# Fitting a Nanobody Loop to a Greasy Strand with Polar Edges

The target is an MSP domain-containing protein from Rhabditida, the group of nematodes that includes *C. elegans*. Everything that follows is computational: the structures are models, the outcome of each mutation is a calculated prediction of its effect on binding, and none of it has been tested by experiment.

Target sequence: MEPAELRWSSTGGMQKISLLNQSNERQAIKVKCSDNTVYRVNPVYAIVEPGQTLNVDVMRQNGSNKVDKIVFVTTRAGLEENPKNLFKPGTQSSMMVLPLLATNAAASNNQPAALTAAI

Starting nanobody: QVKLEESGGGSVQAGGSLRLSCAASGHIRSTDDMGWFRQVPGKEREGVARISGDGRSTWYADSVRDRFTISQDNAKNTVYLQMNSLKLEDTAIYYCTLERKLIEGSPFGIVVWGQGTQVTVSS

Folding the sequences together gives this model.
Amino acid sequence: MEPAELRWSSTGGMQKISLLNQSNERQAIKVKCSDNTVYRVNPVYAIVEPGQTLNVDVMRQNGSNKVDKIVFVTTRAGLEENPKNLFKPGTQSSMMVLPLLATNAAASNNQPAALTAAI
Amino acid sequence: QVKLEESGGGSVQAGGSLRLSCAASGHIRSTDDMGWFRQVPGKEREGVARISGDGRSTWYADSVRDRFTISQDNAKNTVYLQMNSLKLEDTAIYYCTLERKLIEGSPFGIVVWGQGTQVTVSS
Repeated sequence: MEPAELRWSSTGGMQKISLLNQSNERQAIKVKCSDNTVYRVNPVYAIVEPGQTLNVDVMRQNGSNKVDKIVFVTTRAGLEENPKNLFKPGTQSSMMVLPLLATNAAASNNQPAALTAAI
Repeated sequence: QVKLEESGGGSVQAGGSLRLSCAASGHIRSTDDMGWFRQVPGKEREGVARISGDGRSTWYADSVRDRFTISQDNAKNTVYLQMNSLKLEDTAIYYCTLERKLIEGSPFGIVVWGQGTQVTVSS
């Protein structure tokens, strides 16, 4: 079930989203967040080759408990090497939305193992 | 939420065999695909094998085709990777994966990773 949403403790932390390009075409992705003062994402832009995974790091800082979201905007990359060129106004794209929650359920496997190792 | 637990890793001489297992627990959907990736330290994880949730489609990386076989046990939410004719270059940490589409028609799925199991092949 992980993840129909991402959950943090109220004090924040780091989580990772792994995205697999399941298509046979190069794909570009732009990662947007509804509150960039509380959440930081890395990378913001990427090209993902067929069969490759992209790890998106999501860091939440201390902040008010509220519901936010990450939006993954995707389009076919073709021969383009600079993903920023593919997300201009009027470009055809697809969107995936993932809710971001900060709750009292701090122990609810809200982090992959990486959070326990390095942060 | 989904948890993946690998087992069966270890050391073996080149030409030998190992069988990896991965048990999935939590909210598993019949449309979730499962598979294996591997990682040599300092390199990116690479896909090894994948099986569809209904067991009817499989995929293998070219480097392991004809040597590795992925299979599943319908009753246990468990997948296996039978690794035969092992080579030195198969040495890696092997990760079980569950792949879930968020939106029909999207080229991307989310990957849930196991913690990994070490496979070491020696000459």

Residues are numbered sequentially along each chain, not by an antibody scheme.

The site poses a mixed chemical problem. Target residues I17, L19, L20, M95 and M96 offer a nonpolar surface, while S18, N21, Q22 and Q27 interrupt it with polar groups. A binder must cover the grease without stranding the polar atoms. In the model, the starting nanobody does this mostly with its long CDR3 loop. F108 sits among L19, L20, V48 and M96 of the target, while the backbones of P107, G109 and V111 hydrogen-bond with Q22, L20 and S18. Next to the loop, framework residue W113 hydrogen-bonds to S18.

## G109→D

G109 lies in the middle of CDR3, where its backbone hydrogen-bonds with the backbone of target L20. The mutation G109→D gave this position a charged side chain. It was strongly disfavored by the calculation, and the starting design remained the best so far. The model found no dependable pose, so the new contacts cannot be read. A likely reason is the cost of placing a negative charge near nonpolar L20.

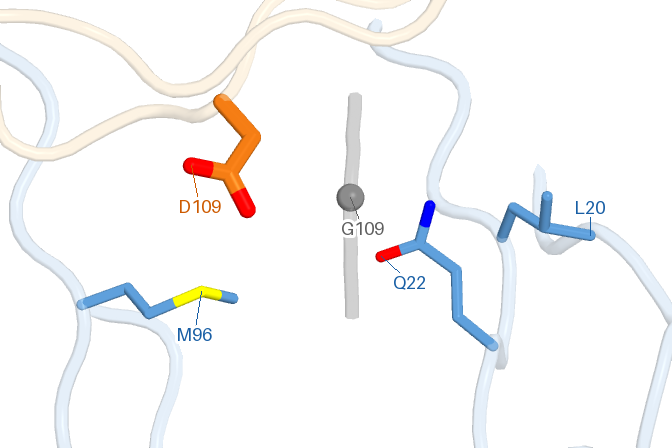
G109→D, laid onto the earlier design's pose, near target residues L20, Q22 and M96; the old side chain is gray, the new one orange and the target blue. Dashes in these pictures mark polar contacts in a single prediction; some don't hold up in repeat predictions, and the text doesn't count them.

## S106→D

S106, also in CDR3, rested against target M96. This mutant carried S106→D. The calculation disfavored it, and the starting design was kept. D106 only grazed T74, S94 and M96, and neighboring F108 lost its contact with M96. Aspartate is both larger and charged, and either property could plausibly sit badly beside a methionine.

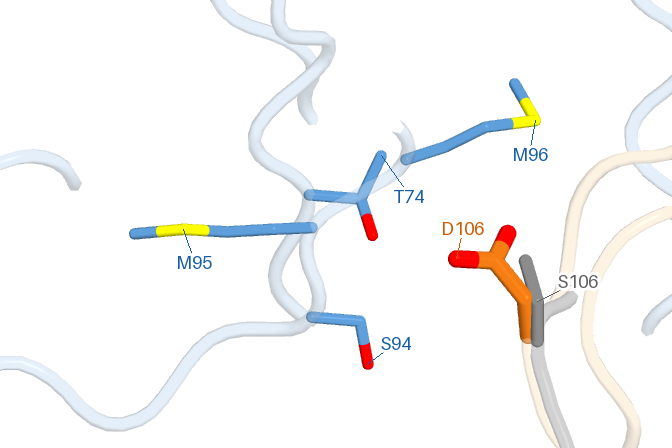
S106→D near target residues T74, S94, M95 and M96.

## R50→W

R50 belongs to CDR2 and had no steady contact with the target. The mutation R50→W replaced a flexible, positively charged side chain with a large aromatic one. The result was strongly disfavored, leaving the starting design in place. No reliable pose emerged, so the contacts offer no explanation; the bulk of tryptophan may simply be hard to accommodate here.

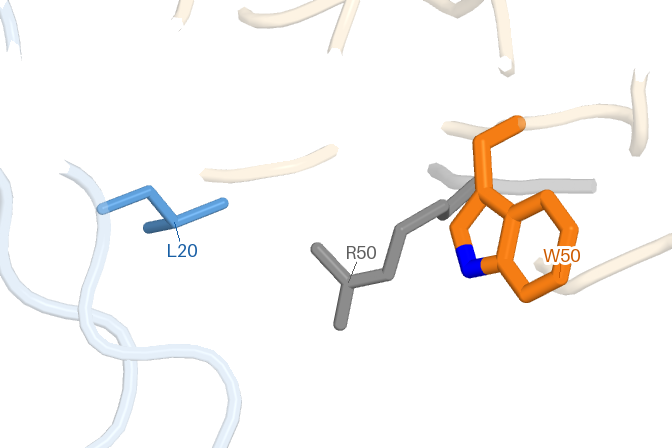
R50→W near target residue L20.

## L102→Y

In CDR3, L102 packed against target M96, one nonpolar side chain on another. L102→Y put a larger aromatic ring with a hydroxyl group in its place. The calculation strongly disfavored this mutant too, and the starting design stayed the best so far. Again the model reached no trustworthy arrangement. Tyrosine's extra size and polarity may suit this greasy contact poorly.

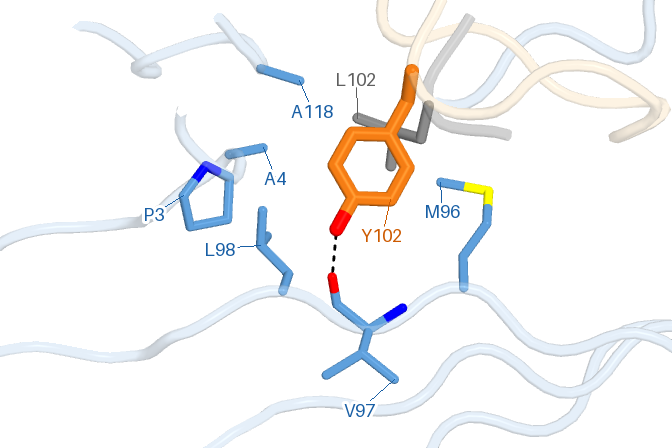
L102→Y near target residues P3, A4, M96, V97, L98 and A118.

## R29→L

R29, in CDR1, made no steady contact with the target. R29→L removed its positive charge and left a nonpolar side chain. This mutant was favored by the calculation and became the best design so far, so L29 was carried forward. L29 made no steady contact either, though the nanobody's pose shifted. The contacts do not explain the gain.

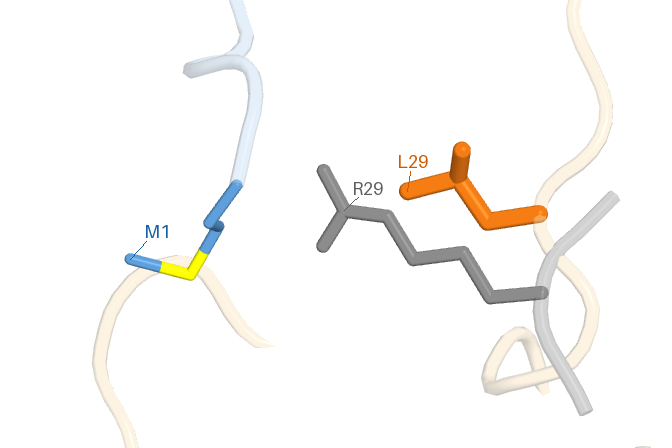
R29→L near target residue M1.

## S106→V

In the new best design, S106 still touched target M96. S106→V tried a nonpolar side chain there. The mutant was disfavored, and S106 was retained. V106 made only glancing contact with T74, S94, M95 and M96. Elsewhere, Q1 of the binder gained a contact with T116, while K101 lost its hydrogen bond to Q22. Valine and aspartate differ in charge and polarity but are both larger than serine, so size is a plausible shared fault.

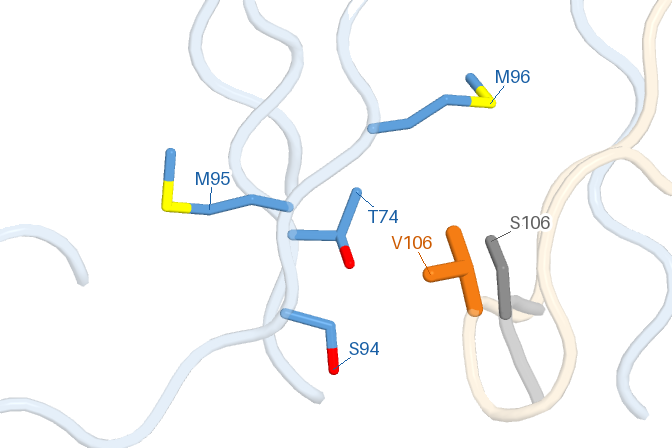
S106→V near target residues T74, S94, M95 and M96.

## G109→T

This mutant returned to G109, whose backbone was still bonded to that of target L20, with the mutation G109→T. The calculation was neutral, and G109 stayed. T109 kept the backbone hydrogen bond and added a contact with Q22, but F37 lost its contact with T53 and K101 its hydrogen bond to Q22. The gain and the losses may have roughly offset each other.

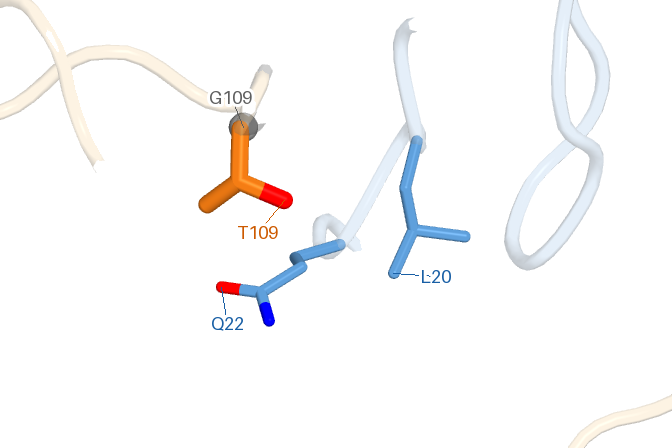
G109→T near target residues L20 and Q22.

## I110→L

I110, next along CDR3, packed against target L98 in the best design so far. I110→L exchanged it for a nonpolar isomer. The calculation saw no meaningful difference, and I110 was kept. L110 turned to other nonpolar partners, L19, L115 and I119. One greasy contact appears to have stood in for another.

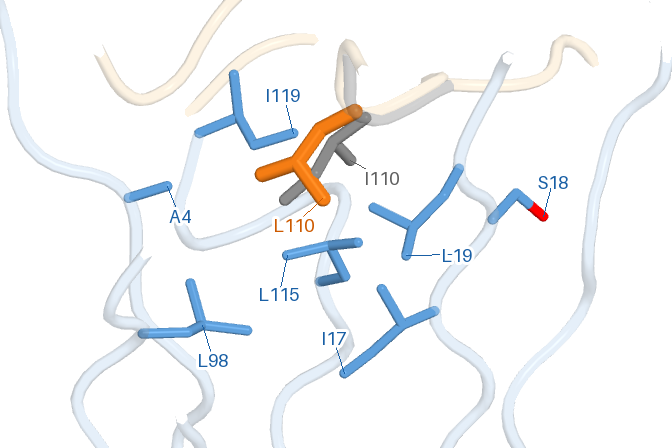
I110→L near target residues A4, I17, S18, L19, L98, L115 and I119.

## P107→V

P107 touched target Q27 with its side chain and hydrogen-bonded with Q22 through its backbone. P107→V kept the position nonpolar but opened proline's ring. The outcome was neutral, so P107 remained. V107 preserved the backbone bond and the Q27 contact and also reached S23, while I110 lost its contact with L98. Keeping the backbone bond may matter more than the side chain.

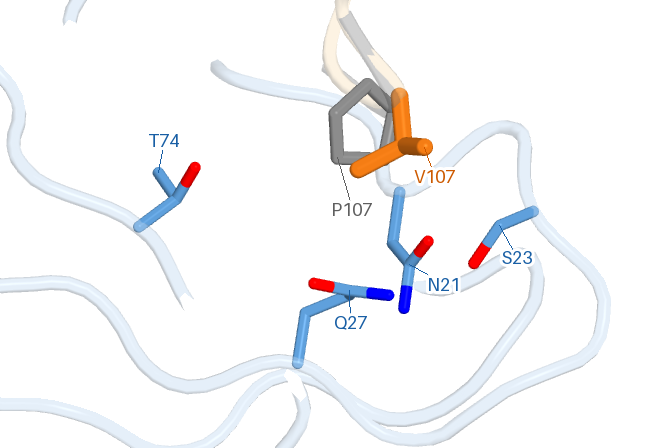
P107→V near target residues N21, S23, Q27 and T74.

## P107→N

At the same position, with the same contacts to Q22 and Q27 at stake, P107→N introduced a polar side chain. This too was neither favored nor disfavored, and P107 was retained. N107 kept the backbone hydrogen bond with Q22 and touched S23 and Q27, just as valine had. A polar group among these polar target residues is plausible, but it earned no predicted advantage.

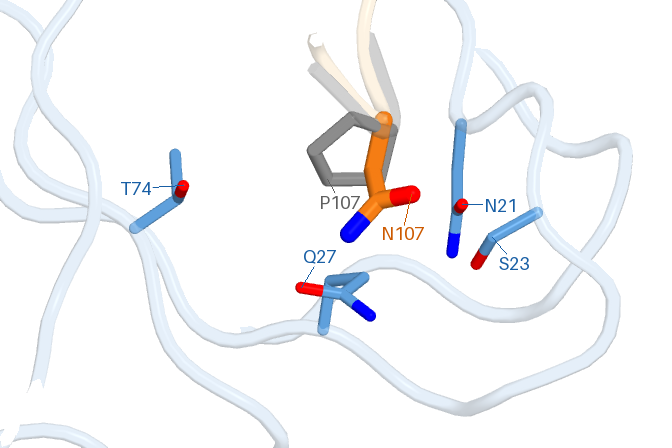
P107→N near target residues N21, S23, Q27 and T74.

## I103→T

I103 of CDR3 packed against target M96. I103→T made this side chain smaller and more polar. The calculation rated the mutant about level with the best design so far, which was left unchanged. T103 had only loose contact with M95, M96 and V97. The isoleucine contact therefore seems to contribute little by itself, perhaps because other binder residues also cover this area.

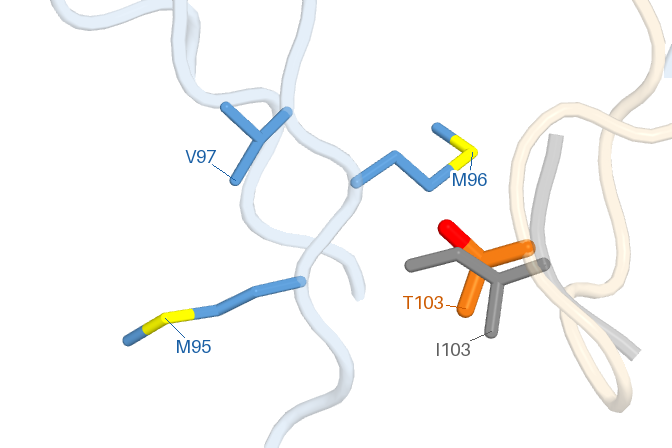
I103→T near target residues M95, M96 and V97.

## G109→A

The next mutant again changed G109, with its backbone bond to target L20, this time by G109→A, which adds a single methyl group. It was strongly favored by the calculation and became the best design so far, carrying both L29 and A109. A109 kept the bond to L20 and touched Q22, and E99 gained a hydrogen bond to Q22. In exchange, K101 lost its bond to Q22, S106 its contact with M96, and I110 its contact with L98. A small, uncharged side chain seems to suit this spot, though the model cannot separate its own effect from the rearrangement around it.

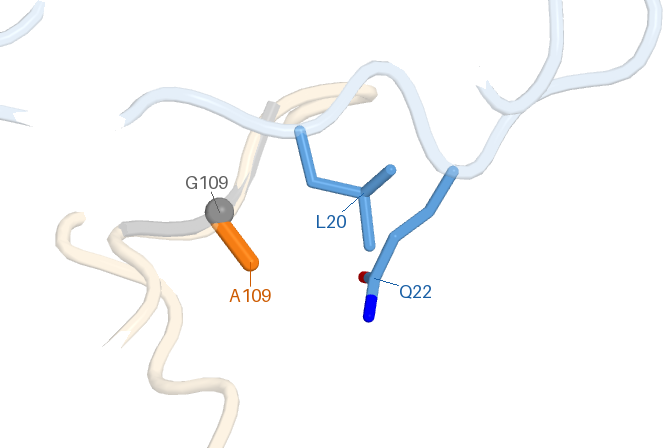
G109→A near target residues L20 and Q22.

## L29→F

L29, the CDR1 residue carried forward earlier, had no steady target contact. L29→F enlarged it to an aromatic ring. The calculation was indifferent, and L29 stayed. F29 now touched target E2, but a ring against an acidic residue offers no obvious nonpolar gain.

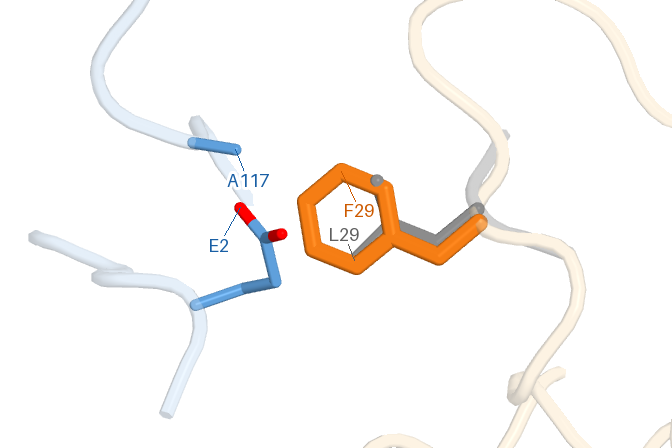
L29→F near target residues E2 and A117.

## D33→H

D33, also in CDR1, only skimmed target Q22. D33→H replaced an acidic side chain with an aromatic one that is at most partly positive. This mutant was strongly disfavored, and D33 was kept. H33 had no steady contact, the pose shifted, and W113 lost its contact with T53. Losing the negative charge may matter, but the contacts alone hardly account for so large a drop.

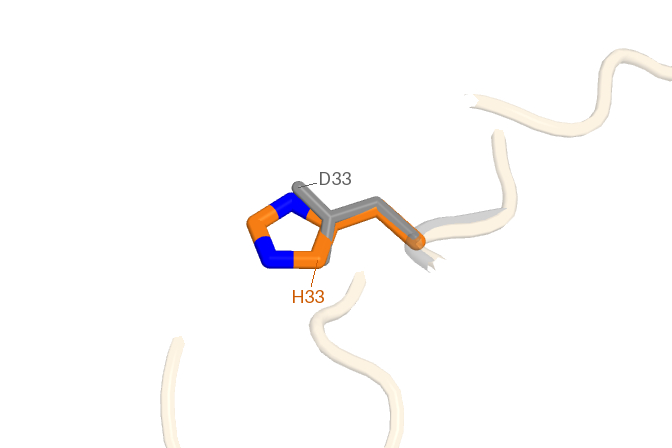
D33→H, with the old binder laid onto the new pose; no target residue lies close enough to be drawn.

## L29→Y

L29 still had no steady partner on the target when L29→Y was tried, adding a ring with a hydroxyl group. The prediction barely moved, and L29 was retained. Y29 touched E2, while I110 and V112 both gained contact with I119. These additions brought no predicted benefit, and the contacts do not show why.

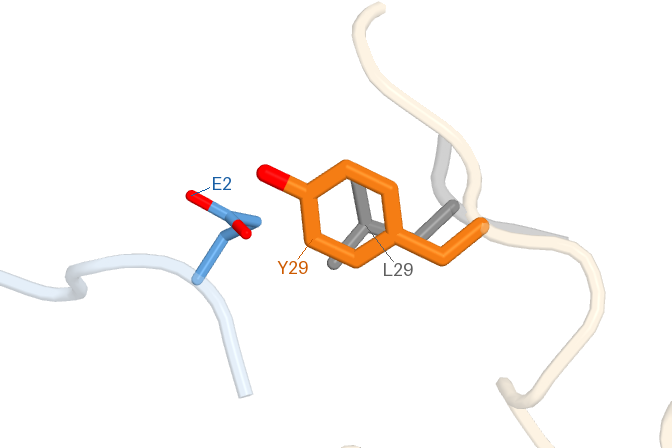
L29→Y near target residue E2.

## P107→L

P107 still held Q22 through its backbone and touched Q27. P107→L tested a larger nonpolar side chain. The result was neutral once more, and P107 stayed. L107 kept the backbone bond but touched S23 instead of Q27. V2 gained a contact with L115 and K101 a hydrogen bond to Q22, while I103 lost M96. As with valine and asparagine, the preserved backbone bond may explain the tolerance.

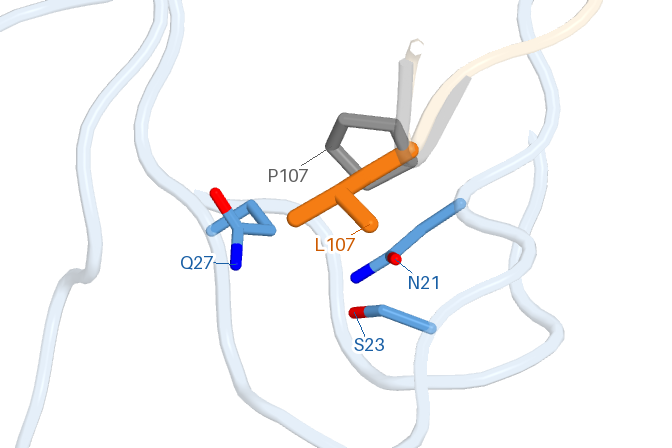
P107→L near target residues N21, S23 and Q27.

## V111→T

V111, near the end of CDR3, hydrogen-bonded with target S18 through its backbone and packed its side chain on L20. V111→T kept a similar shape but added a hydroxyl group. The calculation strongly disfavored it, and V111 was retained. T111 kept the backbone bond but touched S18 rather than L20. V112 gained I119, while E99 lost its bond to Q22 and W113 its contact with T53. A more polar side chain probably suits the L20 surface less well.

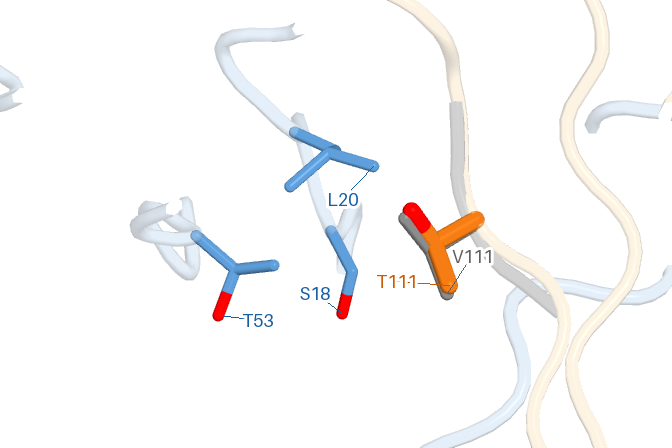
V111→T near target residues S18, L20 and T53.

## The final design

The best design overall carries R29→L + G109→A. The calculation strongly favors it over the starting nanobody, and its predicted interface is confident.

Final nanobody: QVKLEESGGGSVQAGGSLRLSCAASGHILSTDDMGWFRQVPGKEREGVARISGDGRSTWYADSVRDRFTISQDNAKNTVYLQMNSLKLEDTAIYYCTLERKLIEGSPFAIVVWGQGTQVTVSS

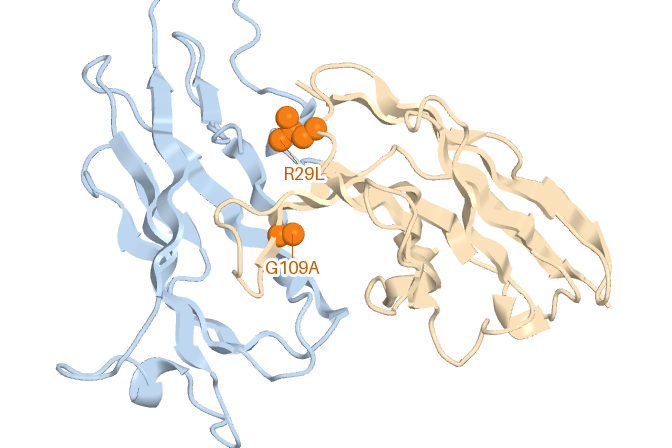
The whole final complex, with the target pale blue, the binder pale orange and the side chains that differ from the start shown as orange spheres.

## What this target wants from a binder

The predictions favor a CDR3 that runs along the target strand, with backbone hydrogen bonds from 107, 109 and 111 to Q22, L20 and S18. Those bonds are not sufficient, since V111→T kept its own and still fared badly. Position 111 favors a nonpolar side chain on L20. Position 109 favors alanine: glycine and threonine were less favored, and aspartate is best avoided.

Position 102 favors leucine over tyrosine beside M96, and 106 favors small serine over aspartate or valine. Positions 103, 107 and 110 tolerated every change tried, so they offer room for variation. F108 and W113 have extensive modeled contacts but were never varied, so their importance is only inferred.

Away from the loop, position 29 favors leucine over arginine, with phenylalanine and tyrosine no better than leucine, for reasons the contacts leave open. The predictions also favor keeping D33 and avoiding tryptophan at 50, though each rests on a single mutant.